# Tuning a minibinder against a DsbA family protein

The starting design is a 73-residue minibinder that rests two helices and the loop between them against a DsbA family protein from Caulobacteraceae.

Starting design: MKTREEVLAEVAPMFKFVVASGDYDDADSEEGRRRLREDARKLIRFLLGPDVEVTEEEMQEYIDVFMDKYVDP

Target: MSMLRRLILGLMLATPLLASAATAGNLPRVGSADRTIGDPRAPVTVVEYGSLACPHCAEWQMATWYAFKERYVDTGQVRFVFRDMLTEPVTEATQAAAIARCSAPEQYFEVLHTFYRWQSTARNFGPVSEWYDRAIAVSGRSREDINACVQDPATLAAIRAAMTGGIAAGVTKTPTFFVDGKVVADGSLETLGAAIDAASGR

The predicted pose of the binder on its target:
Amino acid sequence: MSMLRRLILGLMLATPLLASAATAGNLPRVGSADRTIGDPRAPVTVVEYGSLACPHCAEWQMATWYAFKERYVDTGQVRFVFRDMLTEPVTEATQAAAIARCSAPEQYFEVLHTFYRWQSTARNFGPVSEWYDRAIAVSGRSREDINACVQDPATLAAIRAAMTGGIAAGVTKTPTFFVDGKVVADGSLETLGAAIDAASGR
Amino acid sequence: MKTREEVLAEVAPMFKFVVASGDYDDADSEEGRRRLREDARKLIRFLLGPDVEVTEEEMQEYIDVFMDKYVDP
């Protein structure tokens, strides 16, 4: 292979980076209803549409989340956003999403992790009440405060807005990841890492 | 006040997503269809929000339309 062919391929690979930012128009912008972790001024935003009742979301959380967080979020490279996308069973998915949103803000991502950690236990053995209780125990709030907040119309409206926005952005499955508004093939560390590097010009 | 058509158009994409995401392997059974009808009711109520009044007759009509379109086409 000639050095000229390698230079041409390198130049062509750099071009798609700018197109990713141009296609972000359908993904709702990060707003006050969103739950985020990482530097709000990070150069790259990663959005996950997920459900606390989704087994694939739990698999991703258990296998990938902490490695992804340590490498990209804790280093200031990525602002990570989780948005609700309800899946069956809808009652349990909605209640879990509401509990998480009603948690103390600094506990939100730990509450998500706790739901995913115990999801298969709740599905296979129940009771669902223990699944909620474990999440509330790490929420940073009392059960009474959580119960009042989950009944607040604003809590449910935020979940509804996340789901409607996800469908409008073309989400058809969970988990679905966007890197600077561009959907990626999967949530593997290799795929997310390549997309983050491309979005940041690395 | 939302019309029937506006309600159906607003809720239909969400219901389609939930059905596609669900483990309703037994959707042709009475039990599977009963669970889908229960989920449809909850989803319709959730998506419309507390301010949209829906009679039981209207709710059953919405559920029937979604079952016919997305479960029993």
């Amino acid at each position: 292979m000639s050095m000229l062919r390698r230079l041409i391929l390198g130049l062509m690979l750099a071009t798609p980076l700018l197109a990713s930012a141009a296609t972000a128009g359908n993904l709702p912008r990060v707003g006050s209803a969103d739950r985020t972790i990482g530097d709000p001024r990070a150069p790259v935003t990663v959005v996950e549409y997920g459900s606390l009742a989704c087994p694939h979301c739990a698999e991703w959380q258990m296998a990938t989340w902490y490695a992804f967080k340590e490498r990209y979020v804790d280093t200031g490279q990525v602002r990570f956003v989780f948005r609700d996308m309800l899946t069956e069973p809808v009652t349990e998915a909605t209640q879990a999403a509401a509990i998480a949103r009603c948690s103390a803000p600094e506990q939100y991502f730990e509450v998500l992790h706790t739901f995913y950690r115990w999801q298969s236990t709740a599905r296979n053995f129940g009771p669902v009440s223990e699944w909620y209780d474990r999440a509330i125990a790490v929420s940073g709030r009392s059960r009474e405060d959580i119960n009042a907040c989950v009944q607040d119309p604003a809590t449910l409206a935020a979940i509804r807005a996340a789901m409607t926005g996800g469908i409008a952005a073309g989400v058809t499955k969970t988990p679905t990841f966007f890197v600077d508004g561009k959907v990626v093939a999967d949530g593997s560390l290799e795929t997310l890492g390549a997309a983050i590097d491309a979005a940041s010009g690395r | 006040m939302k019309t029937r058509e506006e309600v159906l158009a607003e809720v239909a994409p969400m219901f389609k997503f939930v059905v596609a995401s669900g483990d309703y392997d037994d959707a042709d059974s009475e039990e599977g269809r009963r669970r889908l009808r229960e989920d449809a009711r909850k989803l319709i109520r959730f998506l419309l929000g507390p301010d949209v009044e829906v009679t039981e007759e209207e709710m059953q009509e919405y559920i029937d339309v979604f079952m016919d379109k997305y479960v029993d086409p």

Every structure and binding effect described here is computed rather than measured.

On binder helix 1, M14 lies against target M163, T164 and I167, F17 against target M85, T87 and V171 through K173, and V18 against target V90. The binder's loop meets target E88 through D23 and Y24. On helix 2, K42 hydrogen-bonds to target T91, while F46 nestles among target L86, T94, L156, I159 and R160.

Each design is compared with the reference, the best design so far. Residues belong to the binder unless marked as the target's.

## 1. G49Q

Q: What happens when loop residue G49 becomes glutamine?

A: G49Q leaves predicted affinity about the same. The glycine only grazes target R160, and glutamine finds no lasting partner despite its longer reach. The starting design remains the reference.

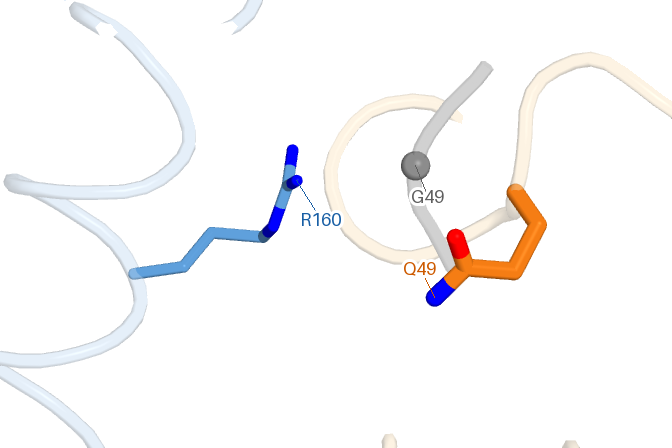
G49Q beside target R160, with the old residue in gray, the new one in orange and the target's in blue. Dashes in these pictures mark polar contacts in a single prediction; some don't hold up in repeat predictions, and the text doesn't count them.

## 2. V11A

Q: Does trimming V11 to alanine on helix 1 matter?

A: V11A has no clear effect on predicted binding and is not kept. Neither residue makes steady contact with the target, so the lost methyl groups probably contribute little to the interface.

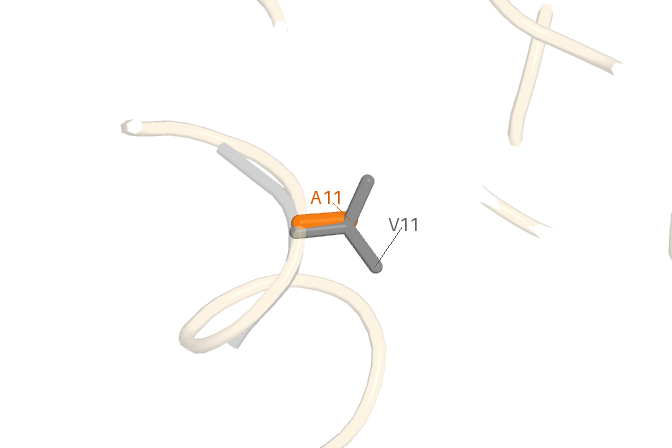
V11A, with the old binder laid onto the new pose and no target residue near enough to draw.

## 3. M14Y

Q: How does tyrosine fare in place of M14 on helix 1?

A: With M14Y, predicted affinity is essentially unchanged. Methionine lies against target M163, T164 and I167. Tyrosine keeps the two hydrophobic neighbours and hydrogen-bonds to the threonine, apparently an even trade. The reference keeps M14.

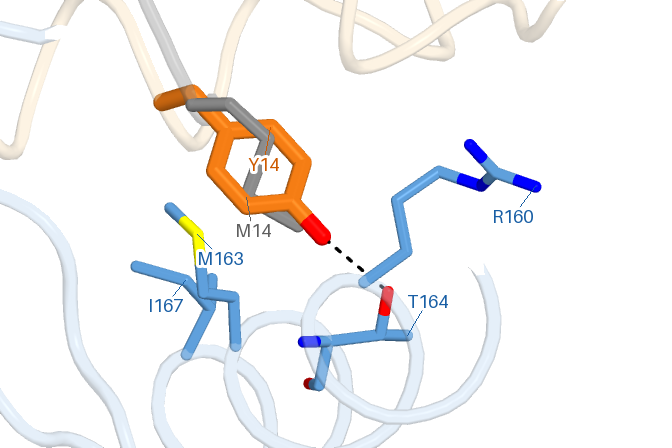
M14Y among target R160, M163, T164 and I167.

## 4. D23H

Q: What does histidine do in place of the loop's D23?

A: D23H is predicted to bind about as well as the reference. A backbone hydrogen bond to target E88 gives way to a glancing contact, while binder V18 settles against the same glutamate. The changes may offset each other, and D23 stays.

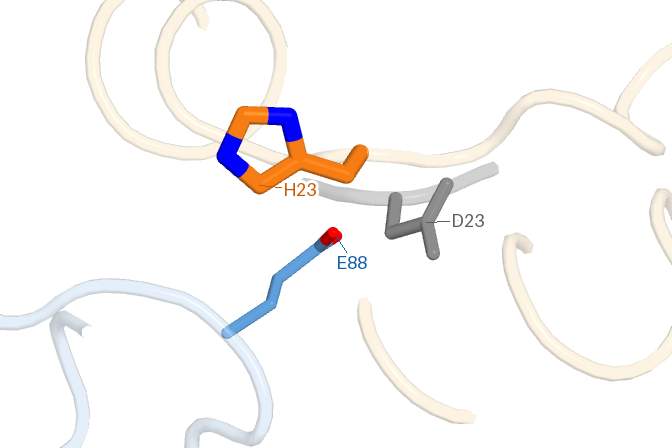
D23H next to target E88.

## 5. S21N

Q: What follows from exchanging S21 on helix 1 for asparagine?

A: S21N is predicted to improve binding. Serine only brushes target T87, whereas asparagine hydrogen-bonds to the backbone of target T172. Binder P13 also comes to rest against target I167. Loops often leave backbone groups free for hydrogen bonding, and the longer amide side chain plausibly spans a gap that serine cannot. This design becomes the reference.

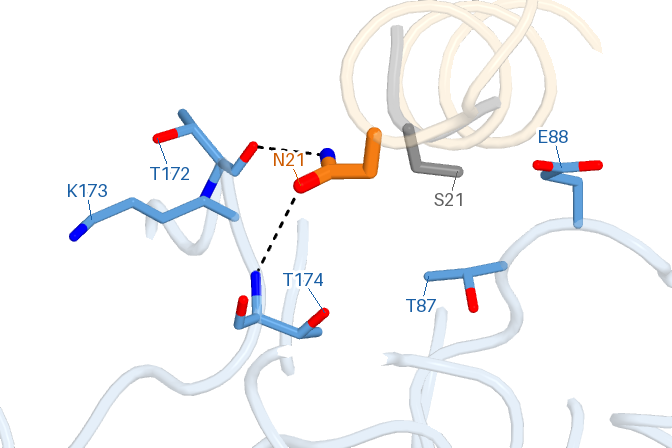
S21N with target T87, E88, T172, K173 and T174.

## 6. M14Y with N21 present

Q: How does M14Y behave in the reference carrying S21N?

A: M14Y again makes little difference to predicted affinity. Tyrosine preserves methionine's contacts with target M163 and I167 and hydrogen-bonds to both the side chain and backbone of target T164. Binder F17 trades target M163 for target T87. The new bonds may only repay the cost of taking polar groups out of water, and M14 is retained.

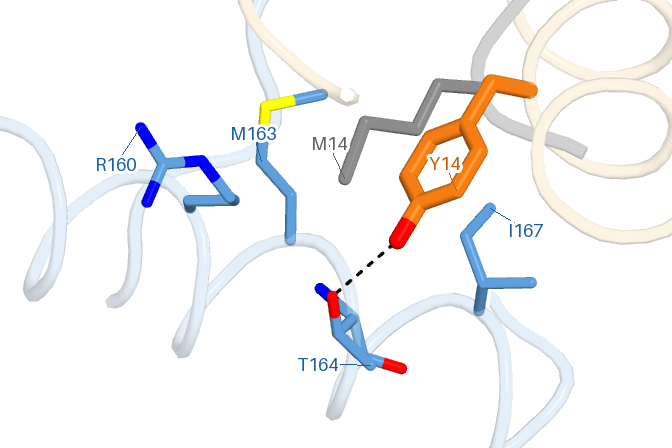
M14Y near target R160, M163, T164 and I167.

## 7. D39Y

Q: What is the effect of tyrosine in place of D39 on helix 2?

A: Predicted binding holds level with D39Y. Aspartate touches target V90 and sits near the like charge of target E88. Tyrosine removes that charge and spreads over target T87, E88 and V90.

Elsewhere, binder F17, L43 and F46 gain contacts, but M14 and F17 lose target M163, and F17 also loses target V171. Gains and losses may cancel, and the mutation is set aside.

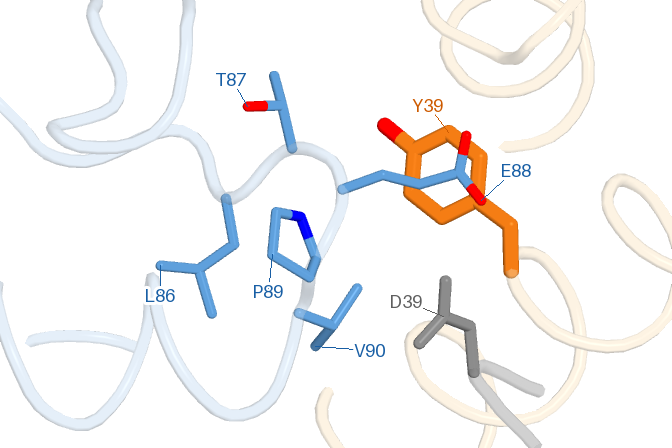
D39Y alongside target L86, T87, E88, P89 and V90.

## 8. L47V

Q: What comes of shortening L47 on helix 2 to valine?

A: L47V is predicted to improve binding greatly. Leucine presses against target R160, which valine hardly reaches. Binder E10 now forms a salt bridge with that arginine, and D39 hydrogen-bonds to the backbone of target V90. Less favorably, K2 brings a positive charge near target R160, and M14 loses target I167.

Valine's own contacts do not explain the gain, though a smaller side chain may let the surrounding interface settle differently. The reference now carries S21N/L47V.

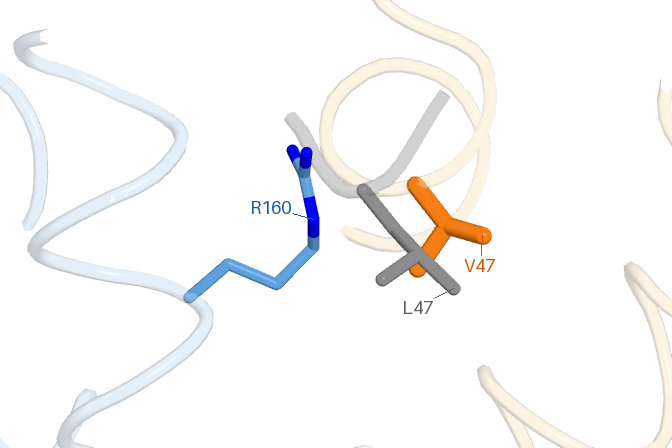
L47V beside target R160, with the old binder laid onto the new pose.

## 9. D26E

Q: Does lengthening the loop's D26 to glutamate change anything?

A: D26E is neutral for predicted binding and is not adopted. The charge is conserved, and neither side chain engages the target in a lasting way.

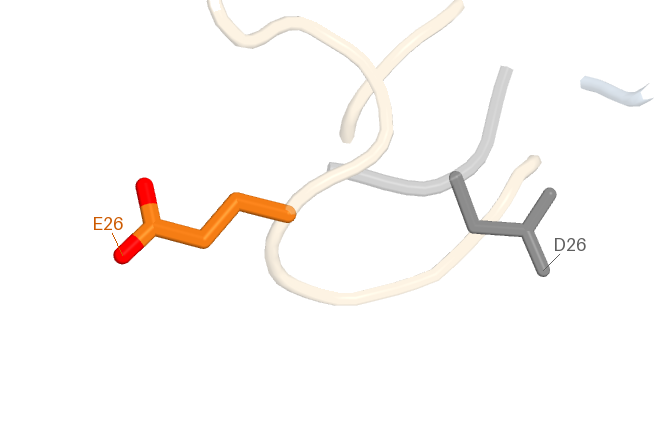
D26E, with the old binder overlaid on the new pose and no target residue close enough to show.

## 10. D23G

Q: How does the design respond to glycine at loop position 23?

A: D23G is predicted to impair binding. Aspartate only skims target E88 in this reference, and glycine has no steady contact, so the contacts explain little. Since histidine is tolerated here in an earlier reference, added loop flexibility is a likelier cause than lost charge. D23 is kept.

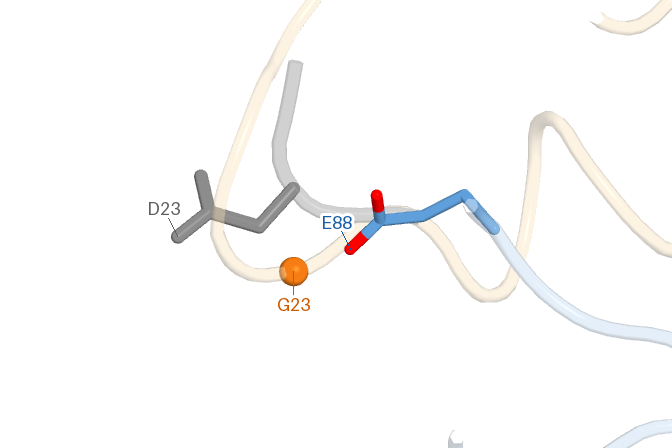
D23G near target E88.

## 11. D39L

Q: What does leucine do at position 39 on helix 2?

A: Predicted affinity is higher with D39L. Aspartate rests on target V90 and hydrogen-bonds to its backbone, but puts a negative charge near target E88. Leucine touches both only lightly. Target E88 gains packing from binder V18 and a hydrogen bond from Y24, while losing a salt bridge to R35. Binder K42 and L43 lose their packing against target T91 and V90, respectively.

Relief of repulsion may help, but tyrosine also removes the charge, without benefit in an earlier reference. Perhaps the smaller leucine leaves more room for neighbours to engage the glutamate. The reference becomes S21N/D39L/L47V.

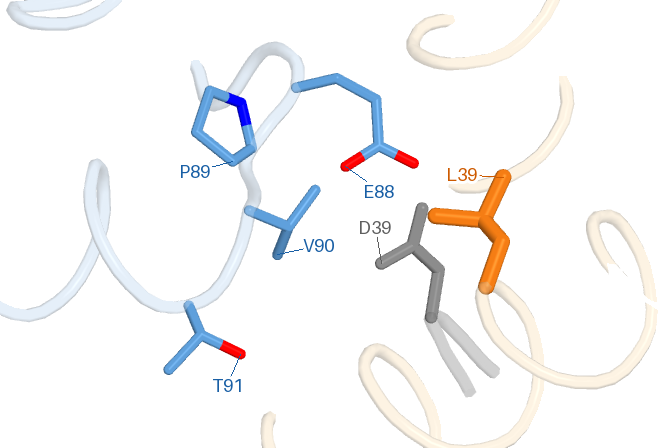
D39L with target E88, P89, V90 and T91.

## 12. D28Q

Q: What if the loop's D28 becomes an uncharged glutamine?

A: D28Q leaves predicted affinity roughly where it is. Aspartate's faint contacts with target S2 and M3 disappear, which suggests that they contribute little. The reference stands.

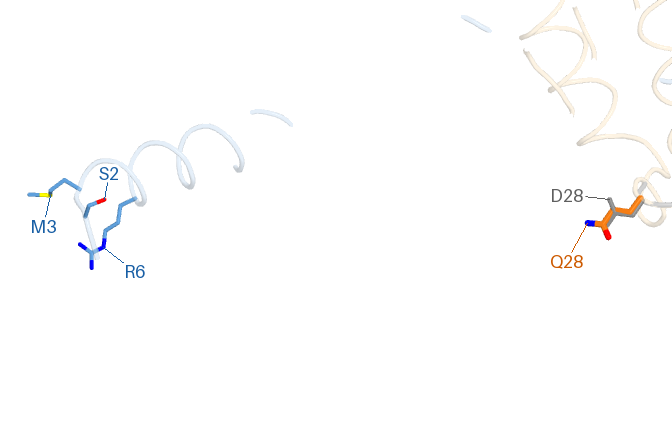
D28Q near target S2, M3 and R6.

## 13. A12L

Q: How does enlarging A12 to leucine on helix 1 play out?

A: A12L is predicted neither to improve nor to impair binding. Neither residue holds a contact with the target, so the added hydrophobic surface seems to go unused. A12 stays.

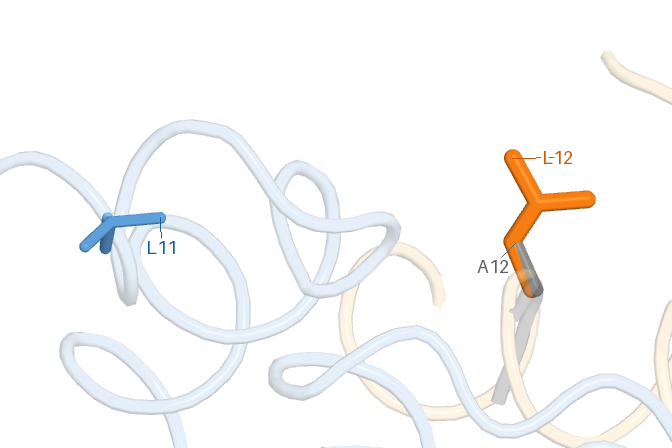
A12L with target L11.

## 14. L43F

Q: What does an aromatic ring do in place of L43 on helix 2?

A: L43F gives about the same predicted affinity. Leucine just reaches target V90, while phenylalanine lies against both target V90 and M163. Binder M14 gains target T164, but F46 loses target T94. The ring may redistribute packing more than strengthen it, and it is not carried forward.

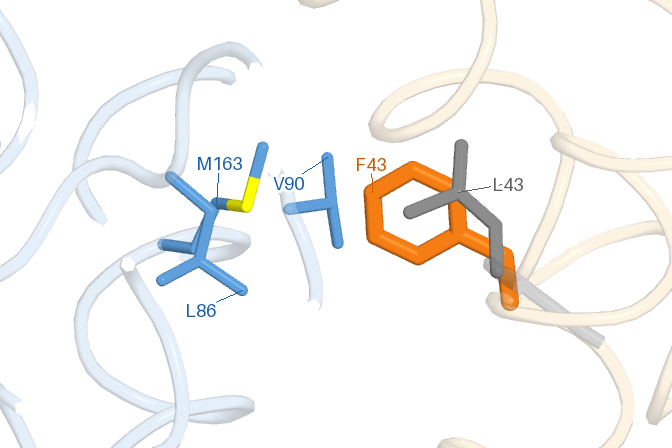
L43F among target L86, V90 and M163.

## 15. F17I

Q: What happens when isoleucine replaces F17 on helix 1?

A: Predicted affinity is lower with F17I. Phenylalanine spans target M85, M163, I167 and the loop from V171 to T174, whereas isoleucine retains only target M85 and I167. The binder shifts, with N21 meeting target K173 and V47 leaving target R160. A shorter, branched side chain apparently cannot cover the surface that the flat ring does. The reference keeps F17.

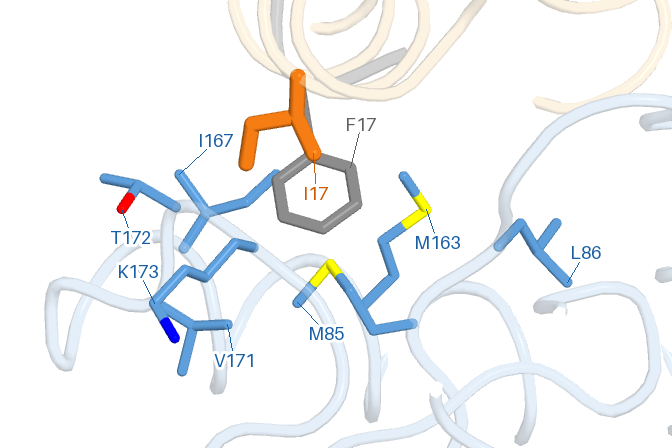
F17I among target M85, L86, M163, I167, V171, T172 and K173.

## 16. Y24F

Q: What is the result of removing the hydroxyl from the loop's Y24?

A: Y24F has no clear effect on predicted affinity. Tyrosine hydrogen-bonds to target E88, and phenylalanine leans against it instead, which seems to serve about equally well. The reference is unchanged.

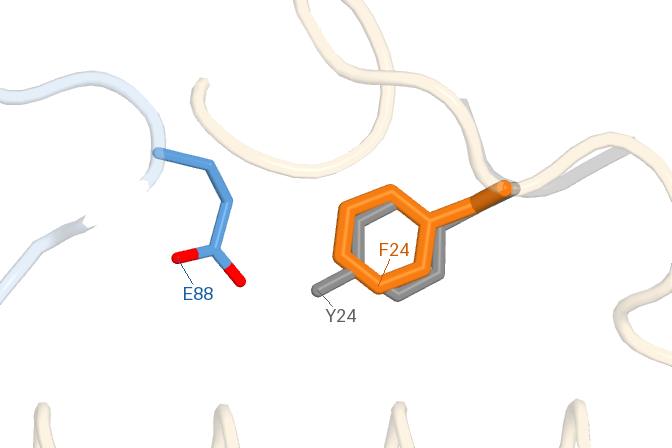
Y24F beside target E88.

## The best design and what this target wants

The best design is S21N/D39L/L47V. It is predicted to bind far better than the start, and its interface is modelled with confidence.

Final sequence: MKTREEVLAEVAPMFKFVVANGDYDDADSEEGRRRLRELARKLIRFVLGPDVEVTEEEMQEYIDVFMDKYVDP

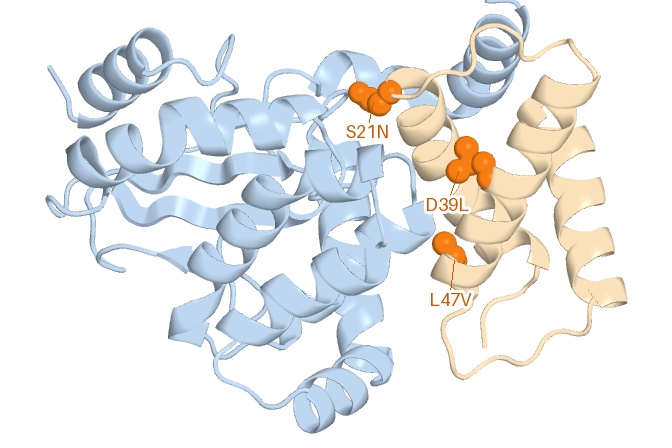
The final complex, with the target in pale blue, the binder in pale orange and side chains that differ from the start as orange spheres.

The predictions favor an interface built around two aromatic residues. F17 covers target M85, M163, I167 and the adjoining loop, where hydrophobicity alone seems insufficient. F46 sits among target L86, T94, I159 and R160, though its importance is inferred from contacts alone. P13, M14, V18 and P50 supply nonpolar packing around them.

Nearby, the predictions favor an amide at position 21 that reaches the backbone of target T172, leucine at 39 near the acidic target E88, and a compact valine at 47 beside target R160, the choice with the largest predicted benefit. Position 14 accepts methionine or tyrosine, and position 24 tyrosine or phenylalanine.

They argue against replacing the ring at 17 with isoleucine or putting glycine in the loop at 23. Extra bulk at 12 or 43 and the mutations tried at peripheral positions 11, 26, 28 and 49 bring no clear predicted gain. More contact at one position does not by itself mean higher predicted affinity, so each side chain is best judged together with its effect on its neighbours.